Q: What surface of the target does the binder cover?

A: The target is a holin from Caudoviricetes phages, possibly just one domain. The modelled site spans helical stretches near both ends of its sequence. All structures and outcomes here are computed, not measured.

Q: The target sequence is: MSATREYLRDFCKCWTWWATLTLLMALSCAVDLAINPSKDALAFTLMWAALTIVELNRKADKIYIELLESQIEELEAEQ

The starting nanobody, numbered sequentially rather than by an antibody scheme, is: QVQLVESGGGSVQAGGSLRLSCAASGSISKIKAMAWFRQAPGKGREGVAVIDDGTYYADAVKGRFTISQDNAKNTLYLQMNSLKPEDTAMYYCAALKVDLFPSLLFHPSVYNYWGQGTQVTVSS

Predicted starting complex, target first:
Amino acid sequence: MSATREYLRDFCKCWTWWATLTLLMALSCAVDLAINPSKDALAFTLMWAALTIVELNRKADKIYIELLESQIEELEAEQ
Amino acid sequence: QVQLVESGGGSVQAGGSLRLSCAASGSISKIKAMAWFRQAPGKGREGVAVIDDGTYYADAVKGRFTISQDNAKNTLYLQMNSLKPEDTAMYYCAALKVDLFPSLLFHPSVYNYWGQGTQVTVSS
Repeated sequence: MSATREYLRDFCKCWTWWATLTLLMALSCAVDLAINPSKDALAFTLMWAALTIVELNRKADKIYIELLESQIEELEAEQ
Repeated sequence: QVQLVESGGGSVQAGGSLRLSCAASGSISKIKAMAWFRQAPGKGREGVAVIDDGTYYADAVKGRFTISQDNAKNTLYLQMNSLKPEDTAMYYCAALKVDLFPSLLFHPSVYNYWGQGTQVTVSS
């Protein structure tokens, strides 16, 4: 129960306005797919969904890189 | 660099209250998160409460402890109410200069700066 809340809080930390934009585009394409099924509509829906996932991973990686950089800076300052 | 000094510890009967303070000095403008940890004898250091943009509490203290800080982030407070004998521990103040996932903020290994600790003893 508390683990689920922690994961949701972490997920929110990865959420950016770019993720909102790409998710909205994916939802728009998904509506188009439902109304007018086609290979192109499916491809665009999947593309925008994938870009949302990529943005979330990019943000998560950036957070971890900043932690590592901070640790390196503190080690260098101690020399 | 950041120096942290805890105060406000002491002995109290179960059900009582204490307010811990942590004075921060040095390059405090870059601090992104501060936290209280505690360590009972023979146990590892465990997270109690964390403050960054929001506040986060360990399940064991939720509703009883309140973390706060002043606007300049010079002083971190922990208001401990309804104290229990199991709250007996050495309480430590910690600070971190990076913006990090809330789930990781309860791990002592991510924190750069630590105080010397203040003892809290809760008797029956």

What is the net effect on binding of P102D and S109E, in its CDR3 loop?

A: The start has no reliable placement, so its contacts are unknown. A net gain is predicted, making this the running best. Asp102 forms salt bridges with target Arg9 and Lys13 and a backbone hydrogen bond to the like-charged Asp10. Glu109 makes a backbone hydrogen bond to target Gln71. Charge pairing may anchor the loop, though neither mutation is isolated.

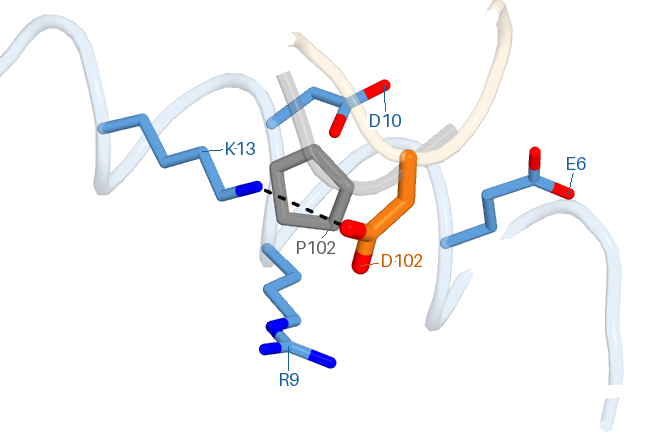
P102D beside target Arg9, Asp10 and Lys13, with the old side chain gray, the new orange and target residues blue. Throughout, dashed lines are the polar contacts of just the one model drawn; only those that persist from model to model count as bonds in the text.

Q: What happens to binding with D102N, at that salt-bridging aspartate?

A: It likely goes down. Neutral asparagine keeps the backbone bond but loses both bridges, suggesting that the charge matters.

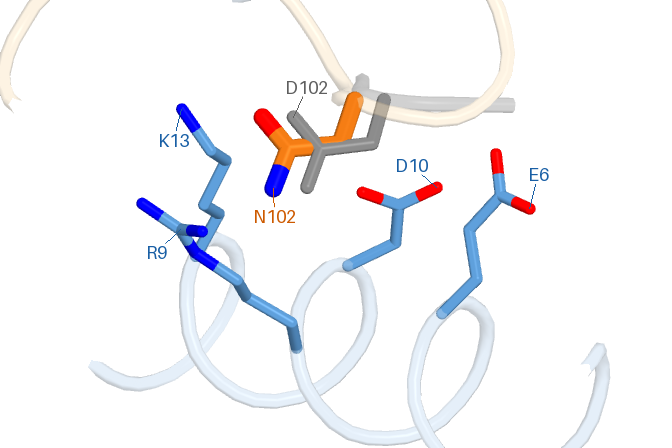
D102N beside target Arg9, Asp10 and Lys13.

Q: Do L100I, D102G, L104I and E109F, all in CDR3, raise binding?

A: Leu100 touches target Leu67 and makes a backbone bond to Lys13, Leu104 meets target Tyr64, and Asp102 and Glu109 bond as described. Predicted binding falls, with no dependable placement. The lost bridges may contribute.

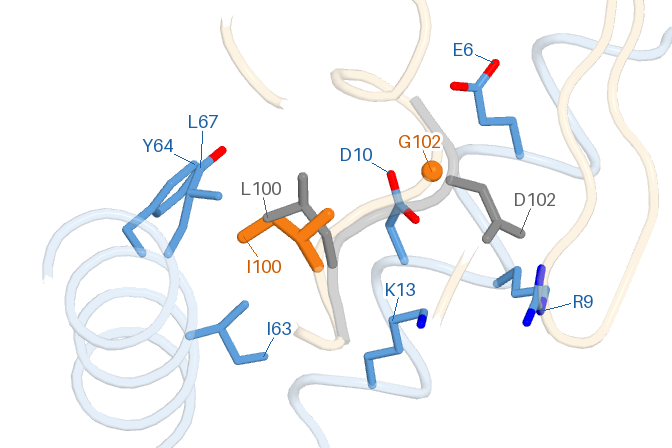
L100I and D102G near target Arg9, Lys13 and Leu67.

Q: How does F101H with D102V compare with the running best?

A: Beside the bridging Asp102, Phe101 nestles among target Asp10, Cys14, Ala60, Ile63 and Tyr64. This candidate falls far short in predicted affinity and cannot be placed reliably. Polar histidine may suit that largely hydrophobic patch poorly, while valine cannot form salt bridges.

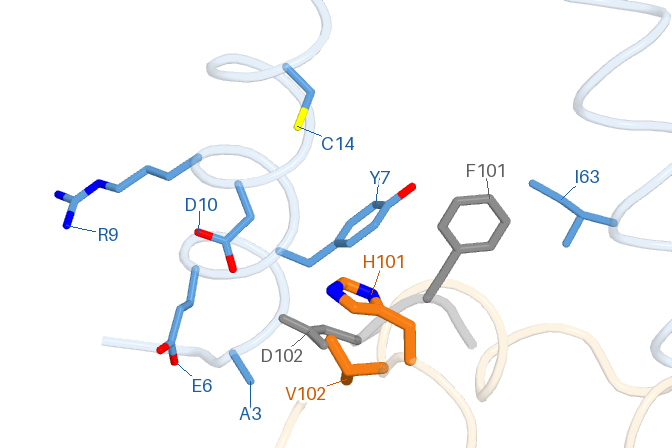
F101H and D102V near target Arg9, Asp10, Cys14 and Ile63.

Q: What is the net effect of F101M and S103N?

A: Phe101 fills that patch, while Ser103 touches target Glu6 and hydrogen-bonds to it and Asp10. A large loss is predicted, leaving contacts uncertain. Flexible methionine may be a poor substitute for a flat ring, though asparagine could also contribute.

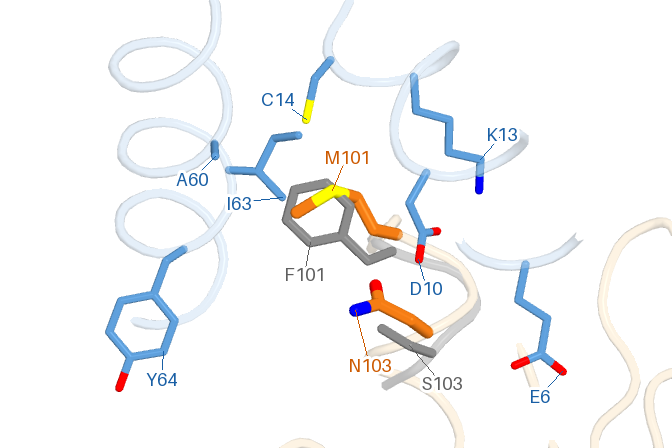
F101M and S103N near target Glu6, Asp10 and Tyr64.

Q: What happens with D102N and S103F, which replace the residues bridging target Arg9 and Lys13 and bonding to Asp10?

A: Binding likely goes down, and no clear placement emerges. D102N is unfavorable alone, so the phenylalanine's role is unclear.

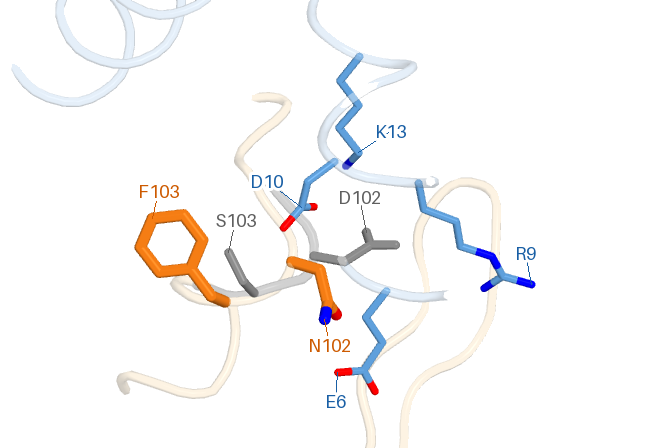
D102N and S103F near target Glu6, Arg9, Asp10 and Lys13.

Q: Say whether L100A with F101K raises binding.

A: Leu100 rests on target Leu67, and Phe101 on the hydrophobic patch. The pair sharply lowers predicted binding, without a trustworthy placement. Alanine offers less packing surface, and burying lysine's charge is probably costly.

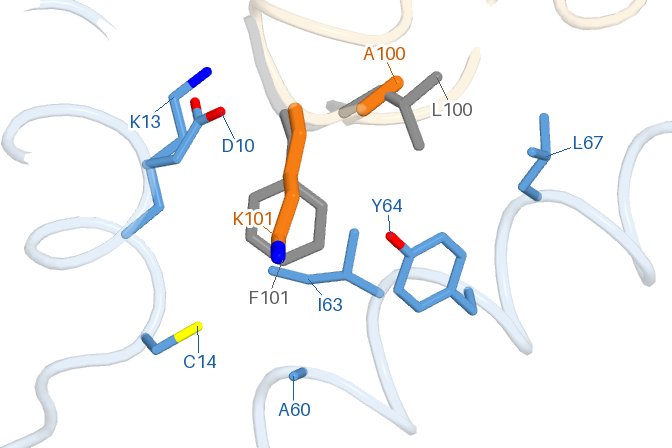
F101K and L100A, laid onto the earlier design's pose, near target Ile63, Tyr64 and Leu67.

Q: How does N112I, later in CDR3, compare with the running best?

A: Asn112 hydrogen-bonds to target Ser70. The candidate falls short in predicted affinity, and its placement is uncertain. Isoleucine's side chain cannot make that bond, a plausible cause.

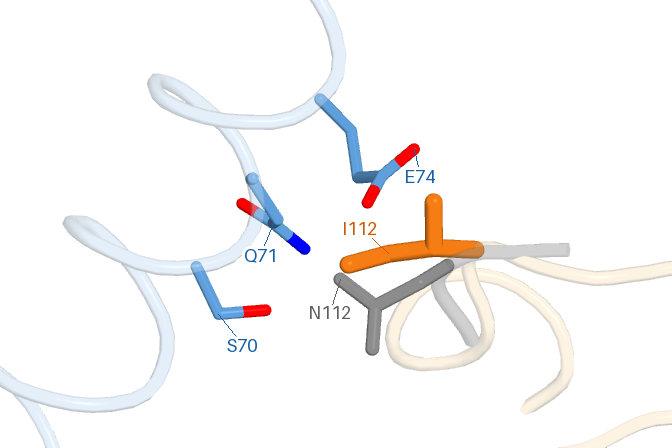
N112I beside target Ser70, Gln71 and Glu74.

Q: What is the net effect of S103E, at the serine bonded to target Glu6 and Asp10?

A: A predicted loss, with no settled placement. Those two acidic residues probably repel glutamate.

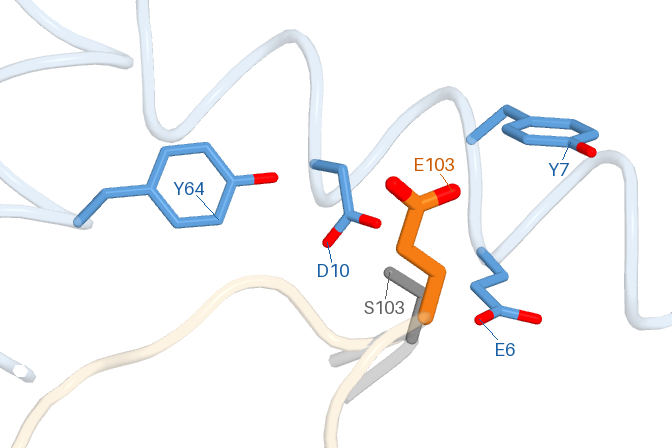
S103E beside target Glu6, Tyr7 and Asp10.

Q: What happens with L100F, at the leucine contacting target Lys13 and Leu67?

A: Binding likely goes up, and this becomes the running best. Phe100 keeps both contacts and reaches target Ile63 and Tyr64, so the larger ring probably covers the hydrophobic face better. Elsewhere, binder Tyr56, Lys97 and Ser103 gain packing against target Glu6, Glu74 and Tyr7 respectively, while Ser103 loses its backbone bond to Glu6.

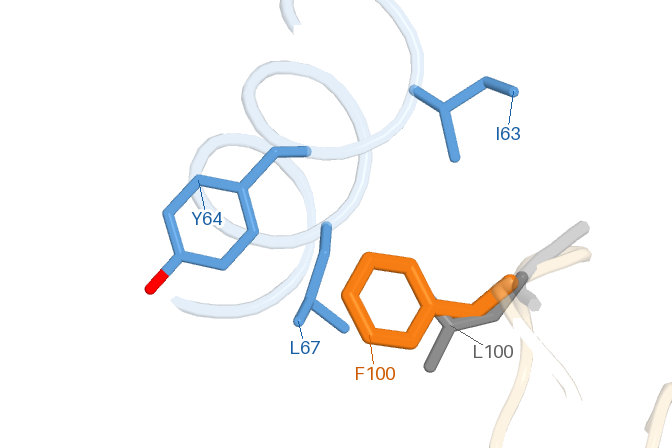
L100F beside target Ile63, Tyr64 and Leu67.

Q: Does Y113N, at the end of CDR3, raise binding?

A: Tyr113 lies against target Glu74 and hydrogen-bonds to it. Predicted binding is about flat, so the running best stays. Asparagine only grazes Glu74, and binder Lys97 loses a salt bridge to target Glu73, suggesting these contacts add little.

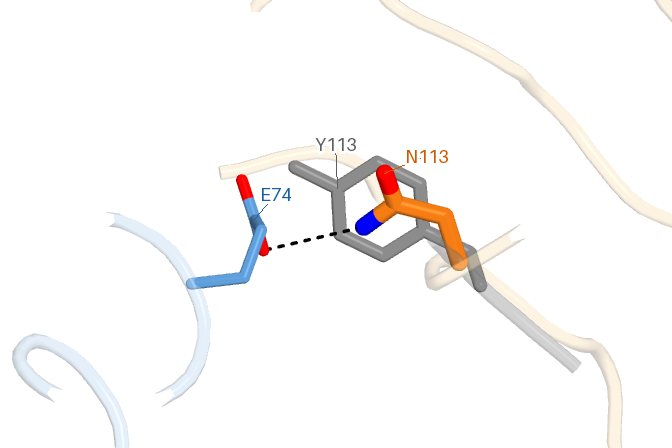
Y113N beside target Glu74.

Q: How does a candidate with Y56S and Y57N in CDR2, plus L96F and E109D in CDR3, compare?

A: Tyr56 touches target Met1 and Glu6 and hydrogen-bonds to Arg9, while Tyr57 has no stable contact. Leu96 brushes target Leu67, and Glu109 bonds to target Gln71. Predicted affinity falls far short. Asp109 keeps the backbone bond, but the other three make no lasting contact. Lost tyrosine contacts or an altered loop shape could be responsible.

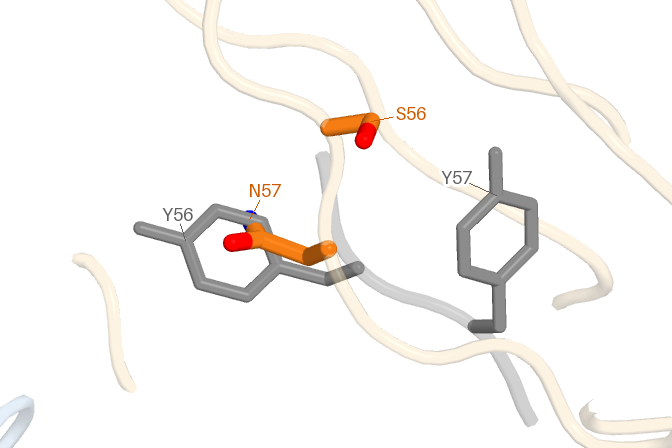
Y56S and Y57N, with the old binder laid onto the new pose and no target residue close enough to draw.

Q: What is the net effect of L96F and D99R?

A: Leu96 hardly reaches the target, while Asp99, also in CDR3, forms a salt bridge with target Lys13. A large loss is predicted, with no reliable placement. Arginine may repel Lys13, and phenylalanine may distort the loop.

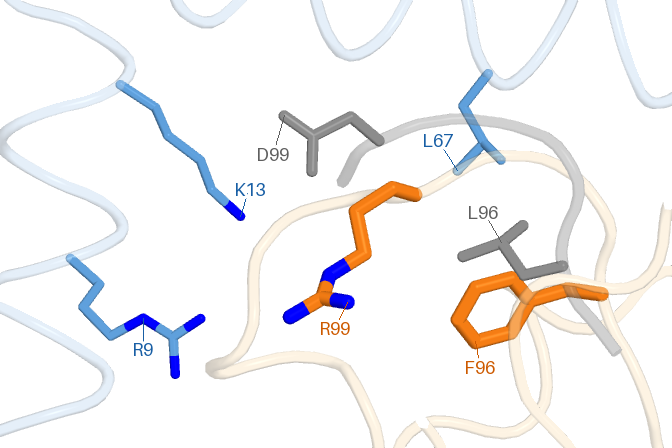
D99R and L96F near target Arg9, Lys13 and Leu67.

Q: What happens with K30S and L96T?

A: Lys30, in CDR1, has no persistent contact, and Leu96 only skims target Leu67. Binding likely drops steeply, and placement is uncertain. The contacts don't explain this. Every candidate changing Leu96 fares badly, hinting that it supports the loop, but none changes it alone.

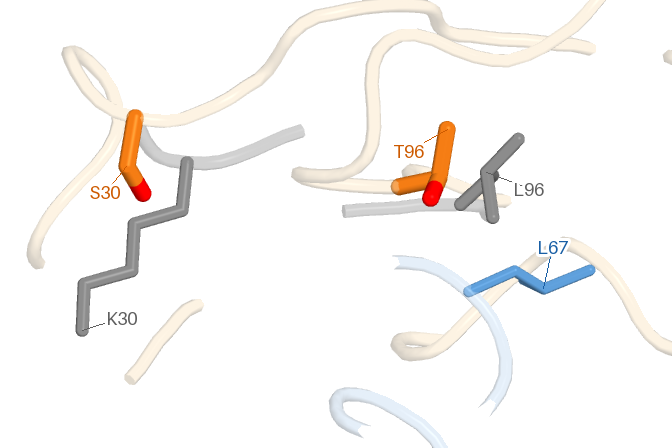
L96T and K30S with target Leu67.

Q: Say whether Y56K, K97H, S103R and Y113N together raise binding.

A: Tyr56 contacts target Met1, Glu6 and Arg9. Lys97, in CDR3, touches target Ser70 and bridges to Glu73 and Glu74. Ser103 meets target Tyr7 and Asp10, and Tyr113 meets target Glu74. The mutations do raise predicted binding, and all four carry forward.

Arg103 adds a salt bridge to target Asp10, His97 and Asn113 hydrogen-bond to target Glu74, and Lys56 sits near the target's like-charged Arg9. Binder Gln1 now touches target Ala77, and binder Lys30 bridges to Glu74, while binder Asp99 loses its bridge. A positive residue at 103 plausibly helps where glutamate hurts, but no single mutation can take the credit.

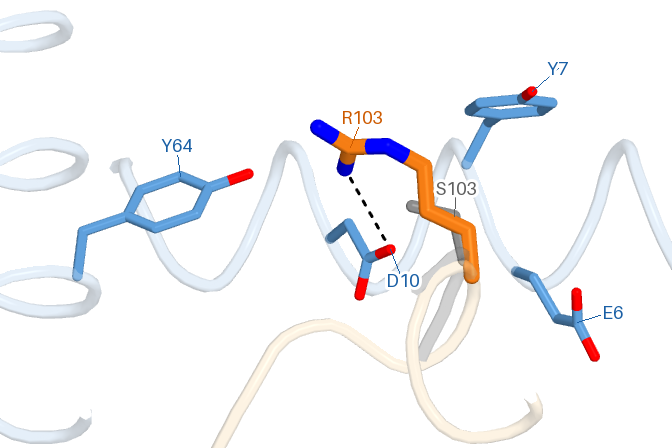
S103R beside target Glu6, Tyr7 and Asp10.

Q: How does F101V compare with this running best?

A: Phe101 still sits among target Asp10, Cys14, Ala60, Ile63 and Tyr64. The candidate falls far short in predicted affinity and lacks a convincing placement. Valine is hydrophobic but probably too short to span both helices.

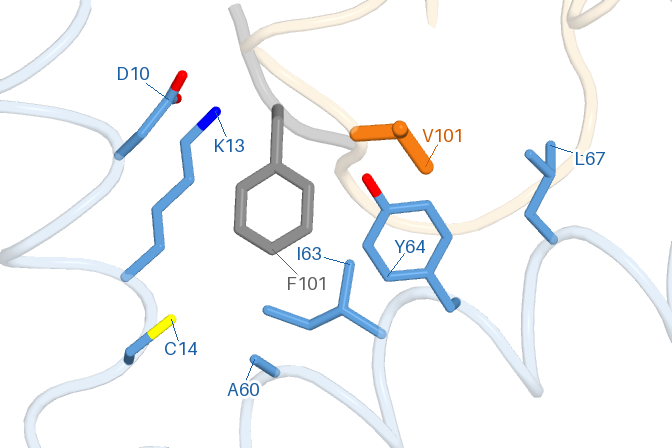
F101V, laid onto the earlier design's pose, near target Cys14, Ile63 and Tyr64.

Q: What is the net effect of F101L and V110A?

A: Phe101 occupies that patch, and Val110, also in CDR3, touches target Leu67 and makes a backbone bond to Gln71. A large loss is predicted, with contacts unresolved. Leucine probably cannot reproduce the ring's fit, though alanine may also cost packing.

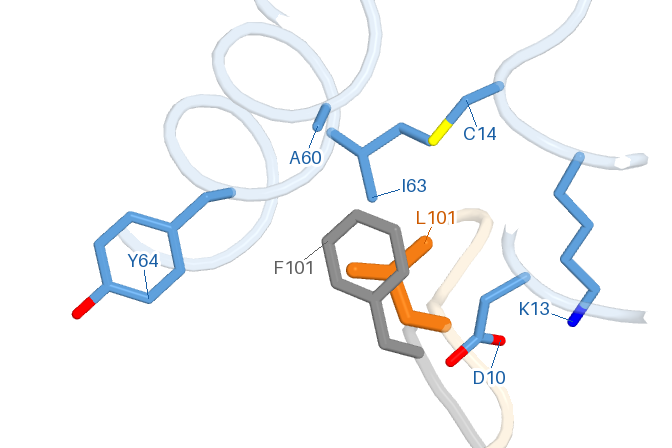
F101L near target Cys14, Ala60, Ile63 and Tyr64.

Q: Which design is best overall?

A: The one carrying Y56K, K97H, L100F, P102D, S103R, S109E and Y113N. It is predicted to bind far better than the start, with moderate confidence in its interface.

Its sequence is: QVQLVESGGGSVQAGGSLRLSCAASGSISKIKAMAWFRQAPGKGREGVAVIDDGTKYADAVKGRFTISQDNAKNTLYLQMNSLKPEDTAMYYCAALHVDFFDRLLFHPEVYNNWGQGTQVTVSS

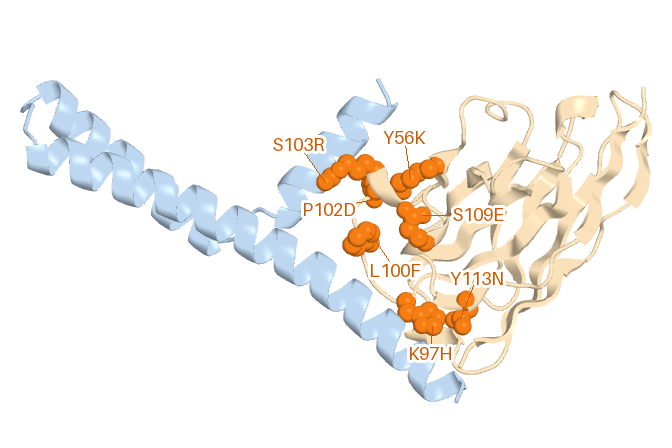
The final complex, with the target pale blue, the binder pale orange and side chains that differ from the start as orange spheres.

Q: What does this target want from a binder?

A: The predictions favor a CDR3 with aromatic rings at 100 and 101 against the patch around target Ile63 and Tyr64. Next to them, they favor a negative side chain at 102 for target Arg9 and Lys13 and, less certainly, a positive one at 103 for target Asp10. A hydrogen-bonding side chain at 112 suits target Ser70. They argue against replacing binder Phe101, neutralizing 102, putting an acid at 103 or making 112 hydrophobic, and tentatively against disturbing binder Leu96.